# Designing a helical minibinder against the putative acetyltransferase yjbC

This site on the putative acetyltransferase yjbC from Capnocytophaga canimorsus posed a problem of mixed chemistry. Nonpolar side chains on a helix and two strands lay among acidic and basic groups, so a binder had to cover the greasy surface without burying unpaired charges.

Target sequence: MTLQWQNILDTEDLYFSQIWQIYQEAFPVTEKRNLQQQKRILKNQNYNLSAIFSSGTIAGLIGWWDFPSLRFIEHIAIAEKFRGGGLGSQFLNEFIEQNNKPILLEVEKPEDEISVRRIEFYKRLGFHLNIVDYLQPPYQKEQEPLPLFVMTYPKASSQQQIDVFVENHHQEIYFD

Starting design: MTEEEMKARLAELAEELYEDIMAIRAGNSSREESKERFEELLEEYEEIDKRLNGGEETRIPALLRSLYEEAAEQ

Computed backbone of the complex, before any changes:
């Protein structure tokens, strides 16, 4: 059964408050936008925020960027009560199949059980983990950049290819 | 070794293991040049990992080995 998706275009959307609650619960303060930042980024034509529905109920979200040559998944979350049923893999498979552009996402380095399980989840879906020098810019001015690794689909990427992504897209993503 | 010292050592070992994998991917090393060192570092990682986790290793060493093998095969 295909999942139901709905794009959320602004903070006045009927579903925004439910999506925002999931967003606030799923991500630490250092890895997400505040409300005013989110309102601004929703105006960017390359940015998309979609609600994921399970049987008519909002079960998750994806915040992602649709660039000409690649898709960047910035945030993806399944609400806690819907986890464990394969919903995340179904949704990501449907996202992958929407078009043939490669996909890039960031992951924490594999230094604890949660980070390893997340990497293994993406690897099972065909993503490749790239051991690279990569820094996520902070969402808040007084925070430090976060060292991360990058996973890519359908092929692994070199340090040089990841540096090109940074050069072309970090300003738009992290420096409104 | 205290728990805090063991965690710090694991972080150091992980960085060295990452550097070995990166060097192979960049063409600055090979399996022949790196295998013995990588295995020695990973064995120490596995030992400390087991001590921190009640005698059972986490899934991290297996993941690191698979990443090394992937890099060495490209």
């Amino acid at each position: 059964m295909t999942l139901q998706w709905q794009n959320i275009l602004d903070t006045e959307d009927l579903y925004f408050s439910q999506i925002w609650q999931i967003y606030q619960e799923a991500f630490p303060v250092t890895e997400k936008r505040n409300l005013q930042q989110q309102k601004r980024i929703l105006k960017n034509q390359n940015y998309n925020l979609s609600a994921i529905f399970s049987s008519g109920t909002i079960a998750g979200l994806i915040g992602w960027w649709d660039f000409p040559s690649l898709r960047f998944i910035e945030h993806i979350a399944i609400a806690e009560k819907f986890r464990g049923g394969g919903l995340g893999s179904q949704f990501l498979n449907e996202f992958i199949e929407q078009n043939n552009k490669p996909i890039l996402l960031e992951v924490e380095k594999p230094e604890d059980e949660i980070s390893v399980r997340r990497i293994e989840f993406y690897k099972r879906l065909g993503f490749h983990l790239n051991i690279v020098d990569y820094l996520q810019p902070p969402y808040q001015k007084e925070q430090e950049p976060l060292p991360l690794f990058v996973m890519t689909y359908p092929k692994a990427s070199s340090q040089q290819q990841i540096d090109v992504f940074v050069e072309n897209h970090h300003q738009e993503i992290y420096f409104d | 070794m205290t728990e805090e010292e063991m965690k710090a050592r694991l972080a150091e070992l992980a960085e060295e293991l990452y550097e070995d994998i990166m060097a192979i991917r960049a063409g600055n090393s090979s399996r022949e040049e790196s295998k013995e060192r990588f295995e020695e570092l990973l064995e120490e990682y596995e030992e400390i990992d087991k001590r921190l986790n009640g005698g059972e290793e986490t899934r991290i060493p297996a993941l690191l080995r698979s990443l090394y093998e992937e890099a060495a095969e490209q």

The 74-residue binder faced the site with its first and third helices, and all target residues named here have numbers above 100. Every structure and binding effect was computed with a model, and none was measured.

## Y to W at position 18

Changing Y to W at position 18 greatly reduced predicted binding. The binder's Y18, on helix 1, had rested against the target's I131 and F149, whereas the variant could not be placed reliably. Tryptophan's larger ring system may have been too bulky for that space.

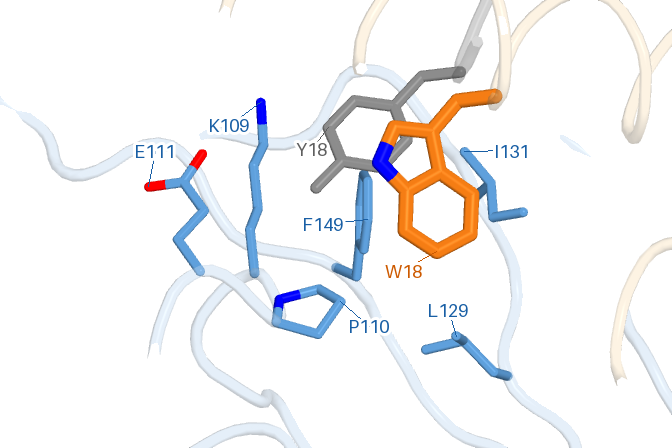
Y to W at position 18, with the old side chain in gray, the new one in orange and target residues in blue, including I131 and F149. Throughout, dashed lines are the polar contacts of just the one model drawn; the text follows the consensus of the predictions, so the two can differ.

## I to M at position 60 and E to P at position 70

The variant combining I to M at position 60 with E to P at position 70 was expected to be a much weaker binder. On helix 3, I60 had lain against the target's P110, E111, D112 and V116, and E70 had formed a salt bridge with the target's K123. No dependable binding mode emerged. Proline removes the charge and disturbs helical hydrogen bonding, but the flexible methionine could also have contributed.

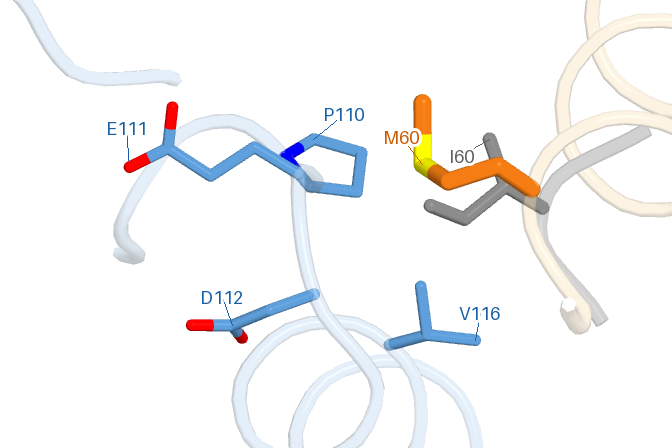
I to M at position 60, beside the target's P110, E111, D112 and V116.

## I to L at position 60

On its own, I to L at position 60 had a negative predicted effect. Leucine kept the contacts with the target's P110, E111 and V116 but lost D112. Elsewhere, the binder's Y18 gained a hydrogen bond to the P110 backbone, R59 reached V116, and E15 moved away from the like-charged E111, yet these apparent gains did not compensate. Leucine branches farther from the backbone than isoleucine, which may have suited the target's loop less well.

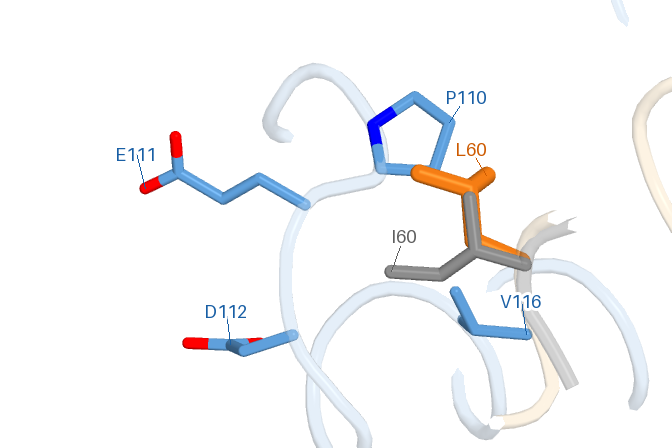
I to L at position 60, with the target's P110 to D112 and V116.

## R to M at position 59

R to M at position 59 was predicted to destabilize the complex severely. The binder's R59, on helix 3, had made a salt bridge with the target's E120 while sitting near the like-charged R117. Methionine could neither repel R117 nor pair with E120, and the variant's placement became uncertain. The attraction was probably worth more than the repulsion cost.

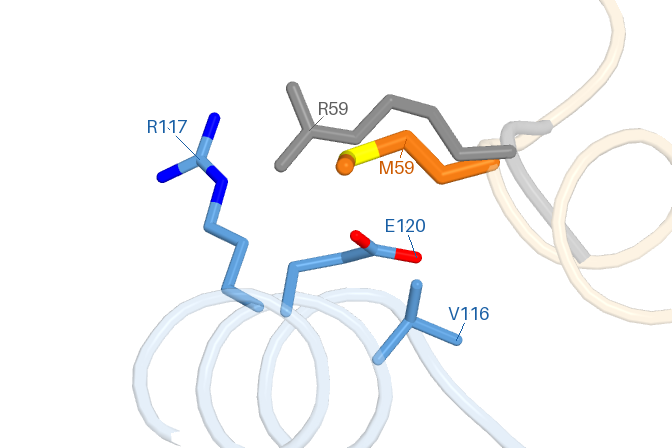
R to M at position 59, near the target's V116, R117 and E120.

## Y to F at position 18 and I to H at position 60

Predicted binding was sharply reduced by Y to F at position 18 together with I to H at position 60. The first substitution removed a hydroxyl from the ring beside the target's I131 and F149. The second put a polar ring where isoleucine had met P110 and V116. Histidine seemed the more disruptive change, but without a trustworthy model of the complex their effects could not be separated.

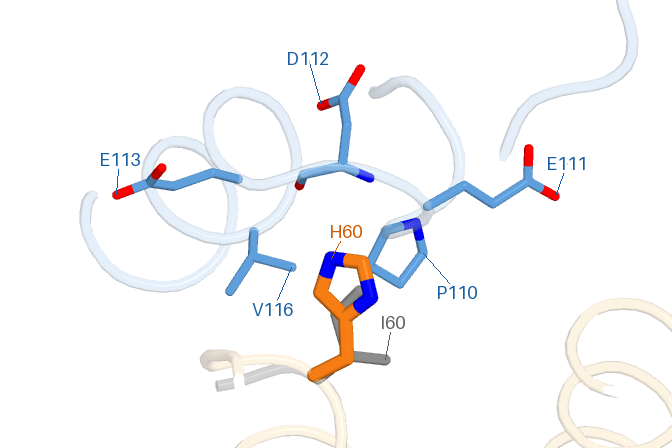
I to H at position 60, with the target's P110 to E113 and V116.

## E to R at position 15 and L to R at position 67

For E to R at position 15 with L to R at position 67, the predicted effect was strongly negative. The binder's E15 had paired with the target's K109, despite the nearby E111, and L67 had leaned on the target's L129. The variant found no convincing fit. A positive charge facing K109, another on a nonpolar patch, or both could have been responsible.

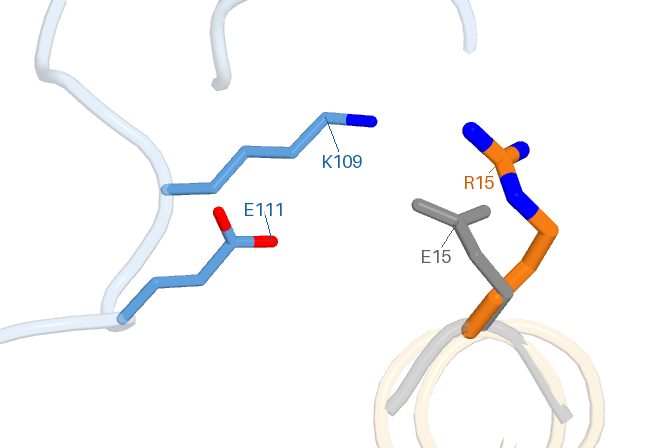
E to R at position 15, with the variant laid onto the earlier design's pose near the target's K109 and E111.

## L to P at position 67

A variant with L to P at position 67 was expected to be a far weaker binder. The contact with the target's L129 disappeared, proline made no consistent contact of its own, and the binder adopted a different pose. Losing the leucine and distorting helix 3 were both plausible causes.

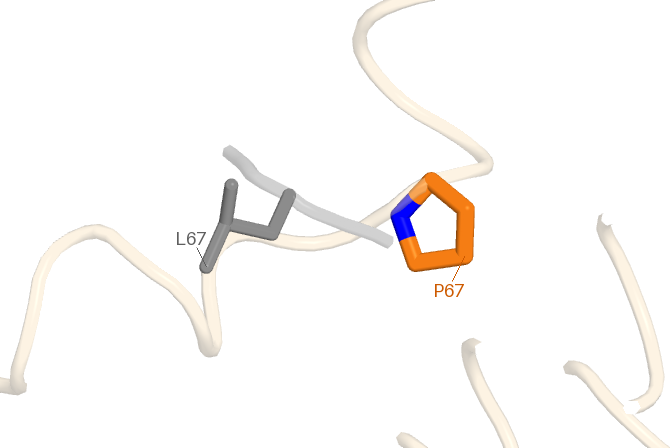
L to P at position 67, with the old binder laid onto the new pose and no target residue close enough to be drawn.

## M to K at position 22

Changing M to K at position 22 improved predicted binding. On helix 1, methionine had touched the target's I131 and V132. Lysine gave up V132, kept I131 and added a salt bridge with D133. Its hydrocarbon stem and charged tip apparently suited this boundary between nonpolar and acidic surface, even though the binder's E19 now lay near the like-charged D133. This variant became the best design so far.

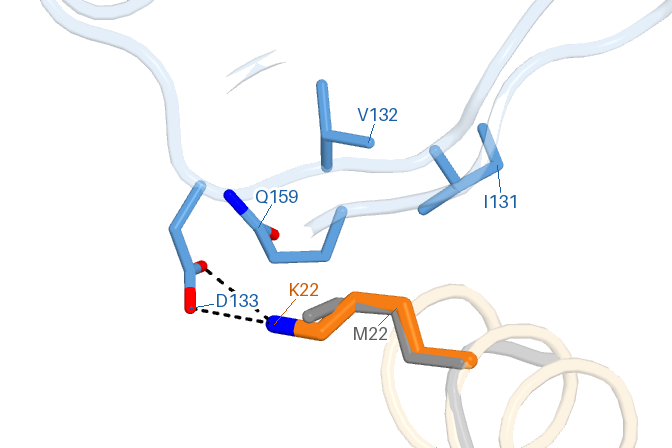
M to K at position 22, beside the target's I131, V132, D133 and Q159.

## L to K at position 63 and E to S at position 70

Together, L to K at position 63 and E to S at position 70 were predicted to destabilize the complex greatly. The binder's L63 had nestled among the target's P110, V116, I119 and K123, and E70 had paired with K123. The variant's position on the target was unresolved. It probably suffered from adding a charge to a largely nonpolar patch, from removing the acidic partner of K123, or from both.

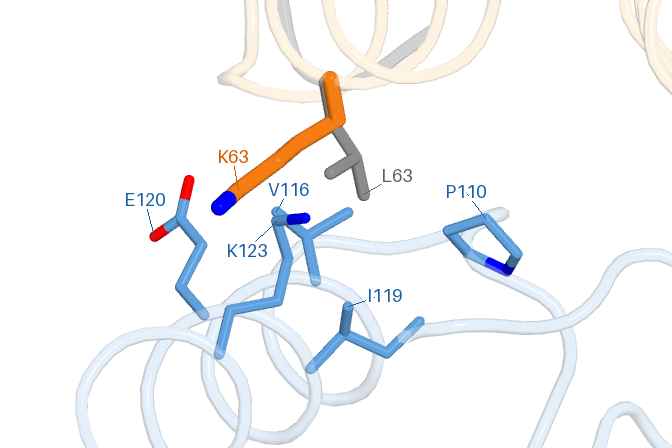
L to K at position 63, with the variant laid onto the earlier design's pose among the target's P110, V116, I119, E120 and K123.

## I to V at position 21 and E to R at position 70

With I to V at position 21 and E to R at position 70, predicted binding was much reduced, and no reliable complex was obtained. The binder's I21 had only grazed the target's I131, so shortening it looked mild. Reversing the charge opposite the target's K123 seemed the likelier cause, although neither substitution was tested alone.

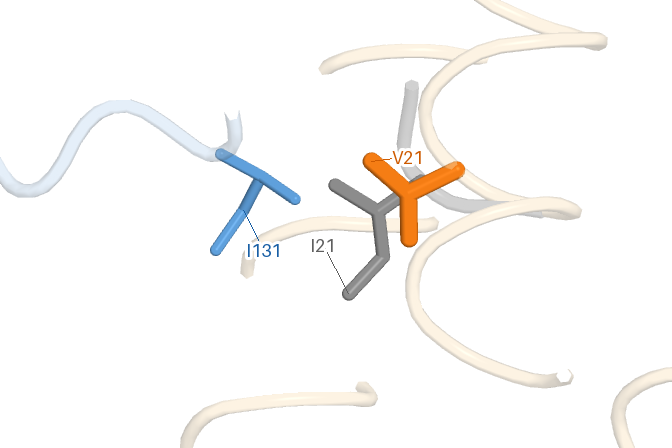
I to V at position 21, next to the target's I131.

## Y to L at position 18 and L to K at position 67

The pairing of Y to L at position 18 with L to K at position 67 had a large negative predicted effect. In the best design so far, Y18 touched the target's P110, I131 and F149 and hydrogen-bonded to E111, while L67 covered L129. The variant could not be docked with any certainty. Losing the aromatic ring or bringing a charge to L129 could each have explained this.

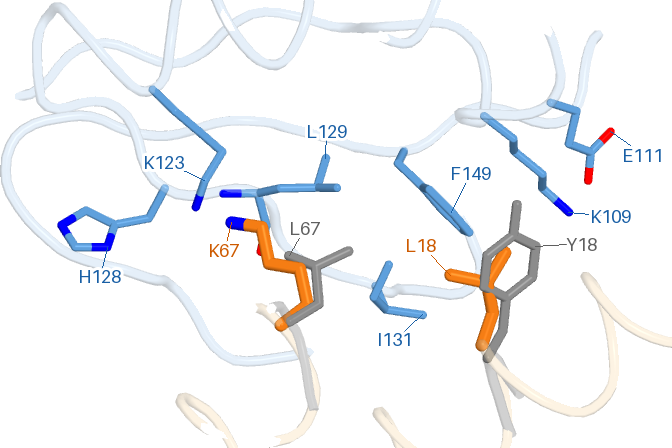
Y to L at position 18 and L to K at position 67, with the variant laid onto the earlier design's pose and target residues including L129, I131 and F149.

## T to L at position 58 and L to G at position 63

Introducing T to L at position 58 and L to G at position 63 gave what was expected to be a much weaker binder, with no well-defined placement. The binder's T58, in a loop, had merely brushed the target's E113. Glycine at 63 left no side chain to meet P110, V116, I119 and K123, and it also tends to loosen helices. It was the more probable cause, though it was not isolated.

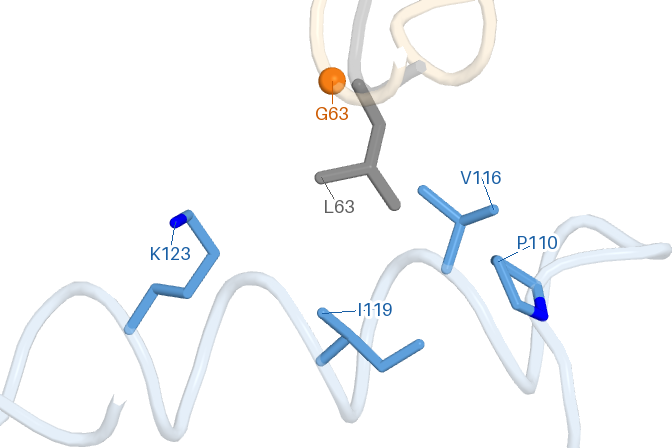
L to G at position 63, with the variant laid onto the earlier design's pose near the target's P110, V116, I119 and K123.

## K to Q at position 22 and L to M at position 63

Predicted binding was reduced by K to Q at position 22 plus L to M at position 63. Glutamine still touched the target's I131 and hydrogen-bonded to its backbone, but the salt bridge with D133 was lost, as was E19's unfavorable approach to D133. Methionine kept the target's P110, V116 and I119 and exchanged K123 for E120. The missing ion pair fitted the earlier gain from lysine, but methionine may have shared the cost.

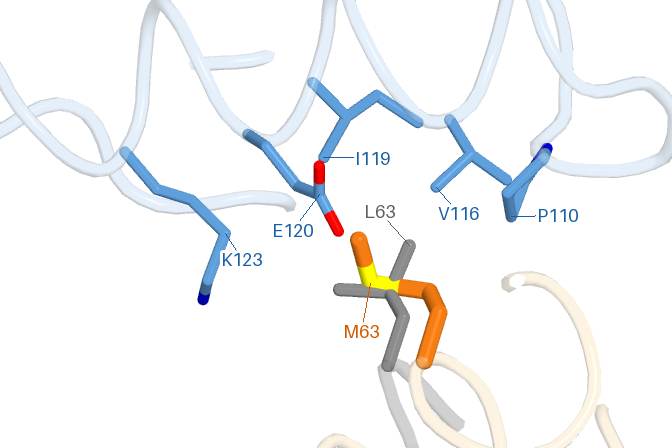
L to M at position 63, among the target's P110, V116, I119, E120 and K123.

## Y to F at position 18 and A to E at position 26

The variant with Y to F at position 18 and A to E at position 26 was expected to be a stronger binder. Phenylalanine lost the hydrogen bond to the target's E111 but lay against K109, P110, E111, I131 and F149. E26 just reached the target's Q159, where alanine had made no lasting contact.

The binder's A14 also met E111, R59 met E113, and K22 hydrogen-bonded to Q159, while K22 lost I131 and L63 lost I119. The ring may have settled better without its hydroxyl, but neither substitution could be credited alone. The result also suggested that histidine at 60 had caused the earlier loss with F18. Both substitutions were carried forward.

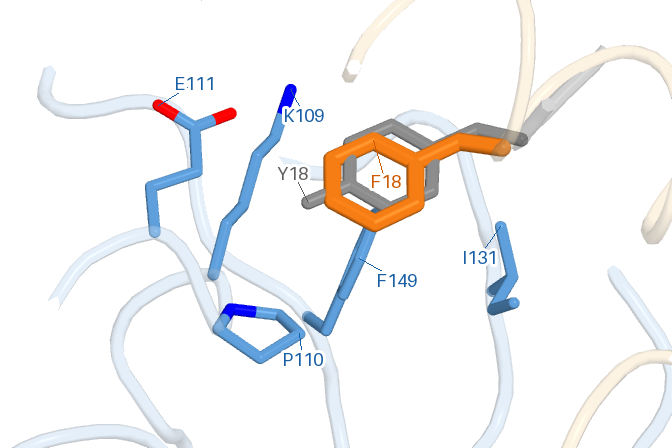
Y to F at position 18, with the target's K109, P110, E111, I131 and F149.

## I to V at position 60 and S to L at position 66

The combination of I to V at position 60 and S to L at position 66 was predicted to stabilize the complex. In the best design so far, I60 touched the target's E111, D112 and V116, and valine kept these while regaining P110. L66 lightly touched the target's K123, where serine had had no stable partner. The binder's R59 gained V116, and L63 recovered I119. Valine retains isoleucine's branch next to the backbone, and its smaller size may have let helix 3 sit closer, although L66 could also have helped. Both substitutions were kept.

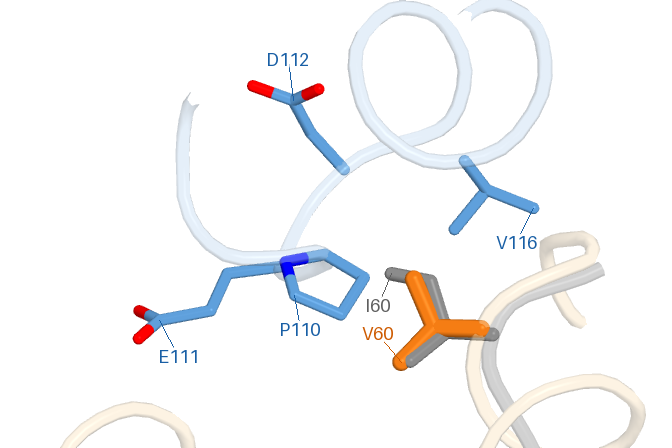
I to V at position 60, against the target's P110, E111, D112 and V116.

## The final design

That last variant was the best overall, carrying F18, K22, E26, V60 and L66. Its predicted binding was greatly improved over the start, and its interface was modelled with confidence.

Final design: MTEEEMKARLAELAEELFEDIKAIREGNSSREESKERFEELLEEYEEIDKRLNGGEETRVPALLRLLYEEAAEQ

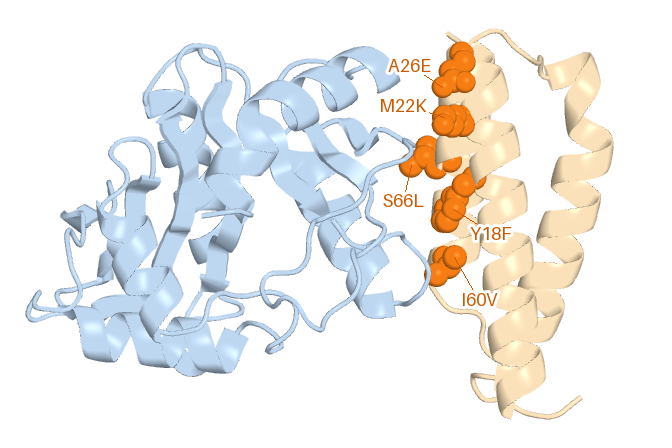
The whole final complex, with the target in pale blue, the binder in pale orange and side chains that differ from the start as orange spheres.

## What the predictions favored at this site

The predictions favored a nonpolar core with matched charges around it. The core needed a single aromatic ring at binder position 18 near the target's P110 and F149, and valine or isoleucine at 60 against P110 to D112 and V116. Leucines at 63 and 67 covered the target's V116, I119 and L129, and I21 met I131.

Around this core, the favored pairs were the binder's K22 with the target's D133, R59 with E120, E15 with K109, and E70 with K123. Only the first two were supported by single substitutions. The binder's R25 hydrogen-bonded to the target's L129 backbone but was never varied.

Single substitutions argued against tryptophan at 18, leucine at 60, methionine at 59 and proline at 67. Paired substitutions argued less firmly against positive charges at 15, 63, 67 and 70, histidine at 60, glycine at 63, and any loss of the acid at 70.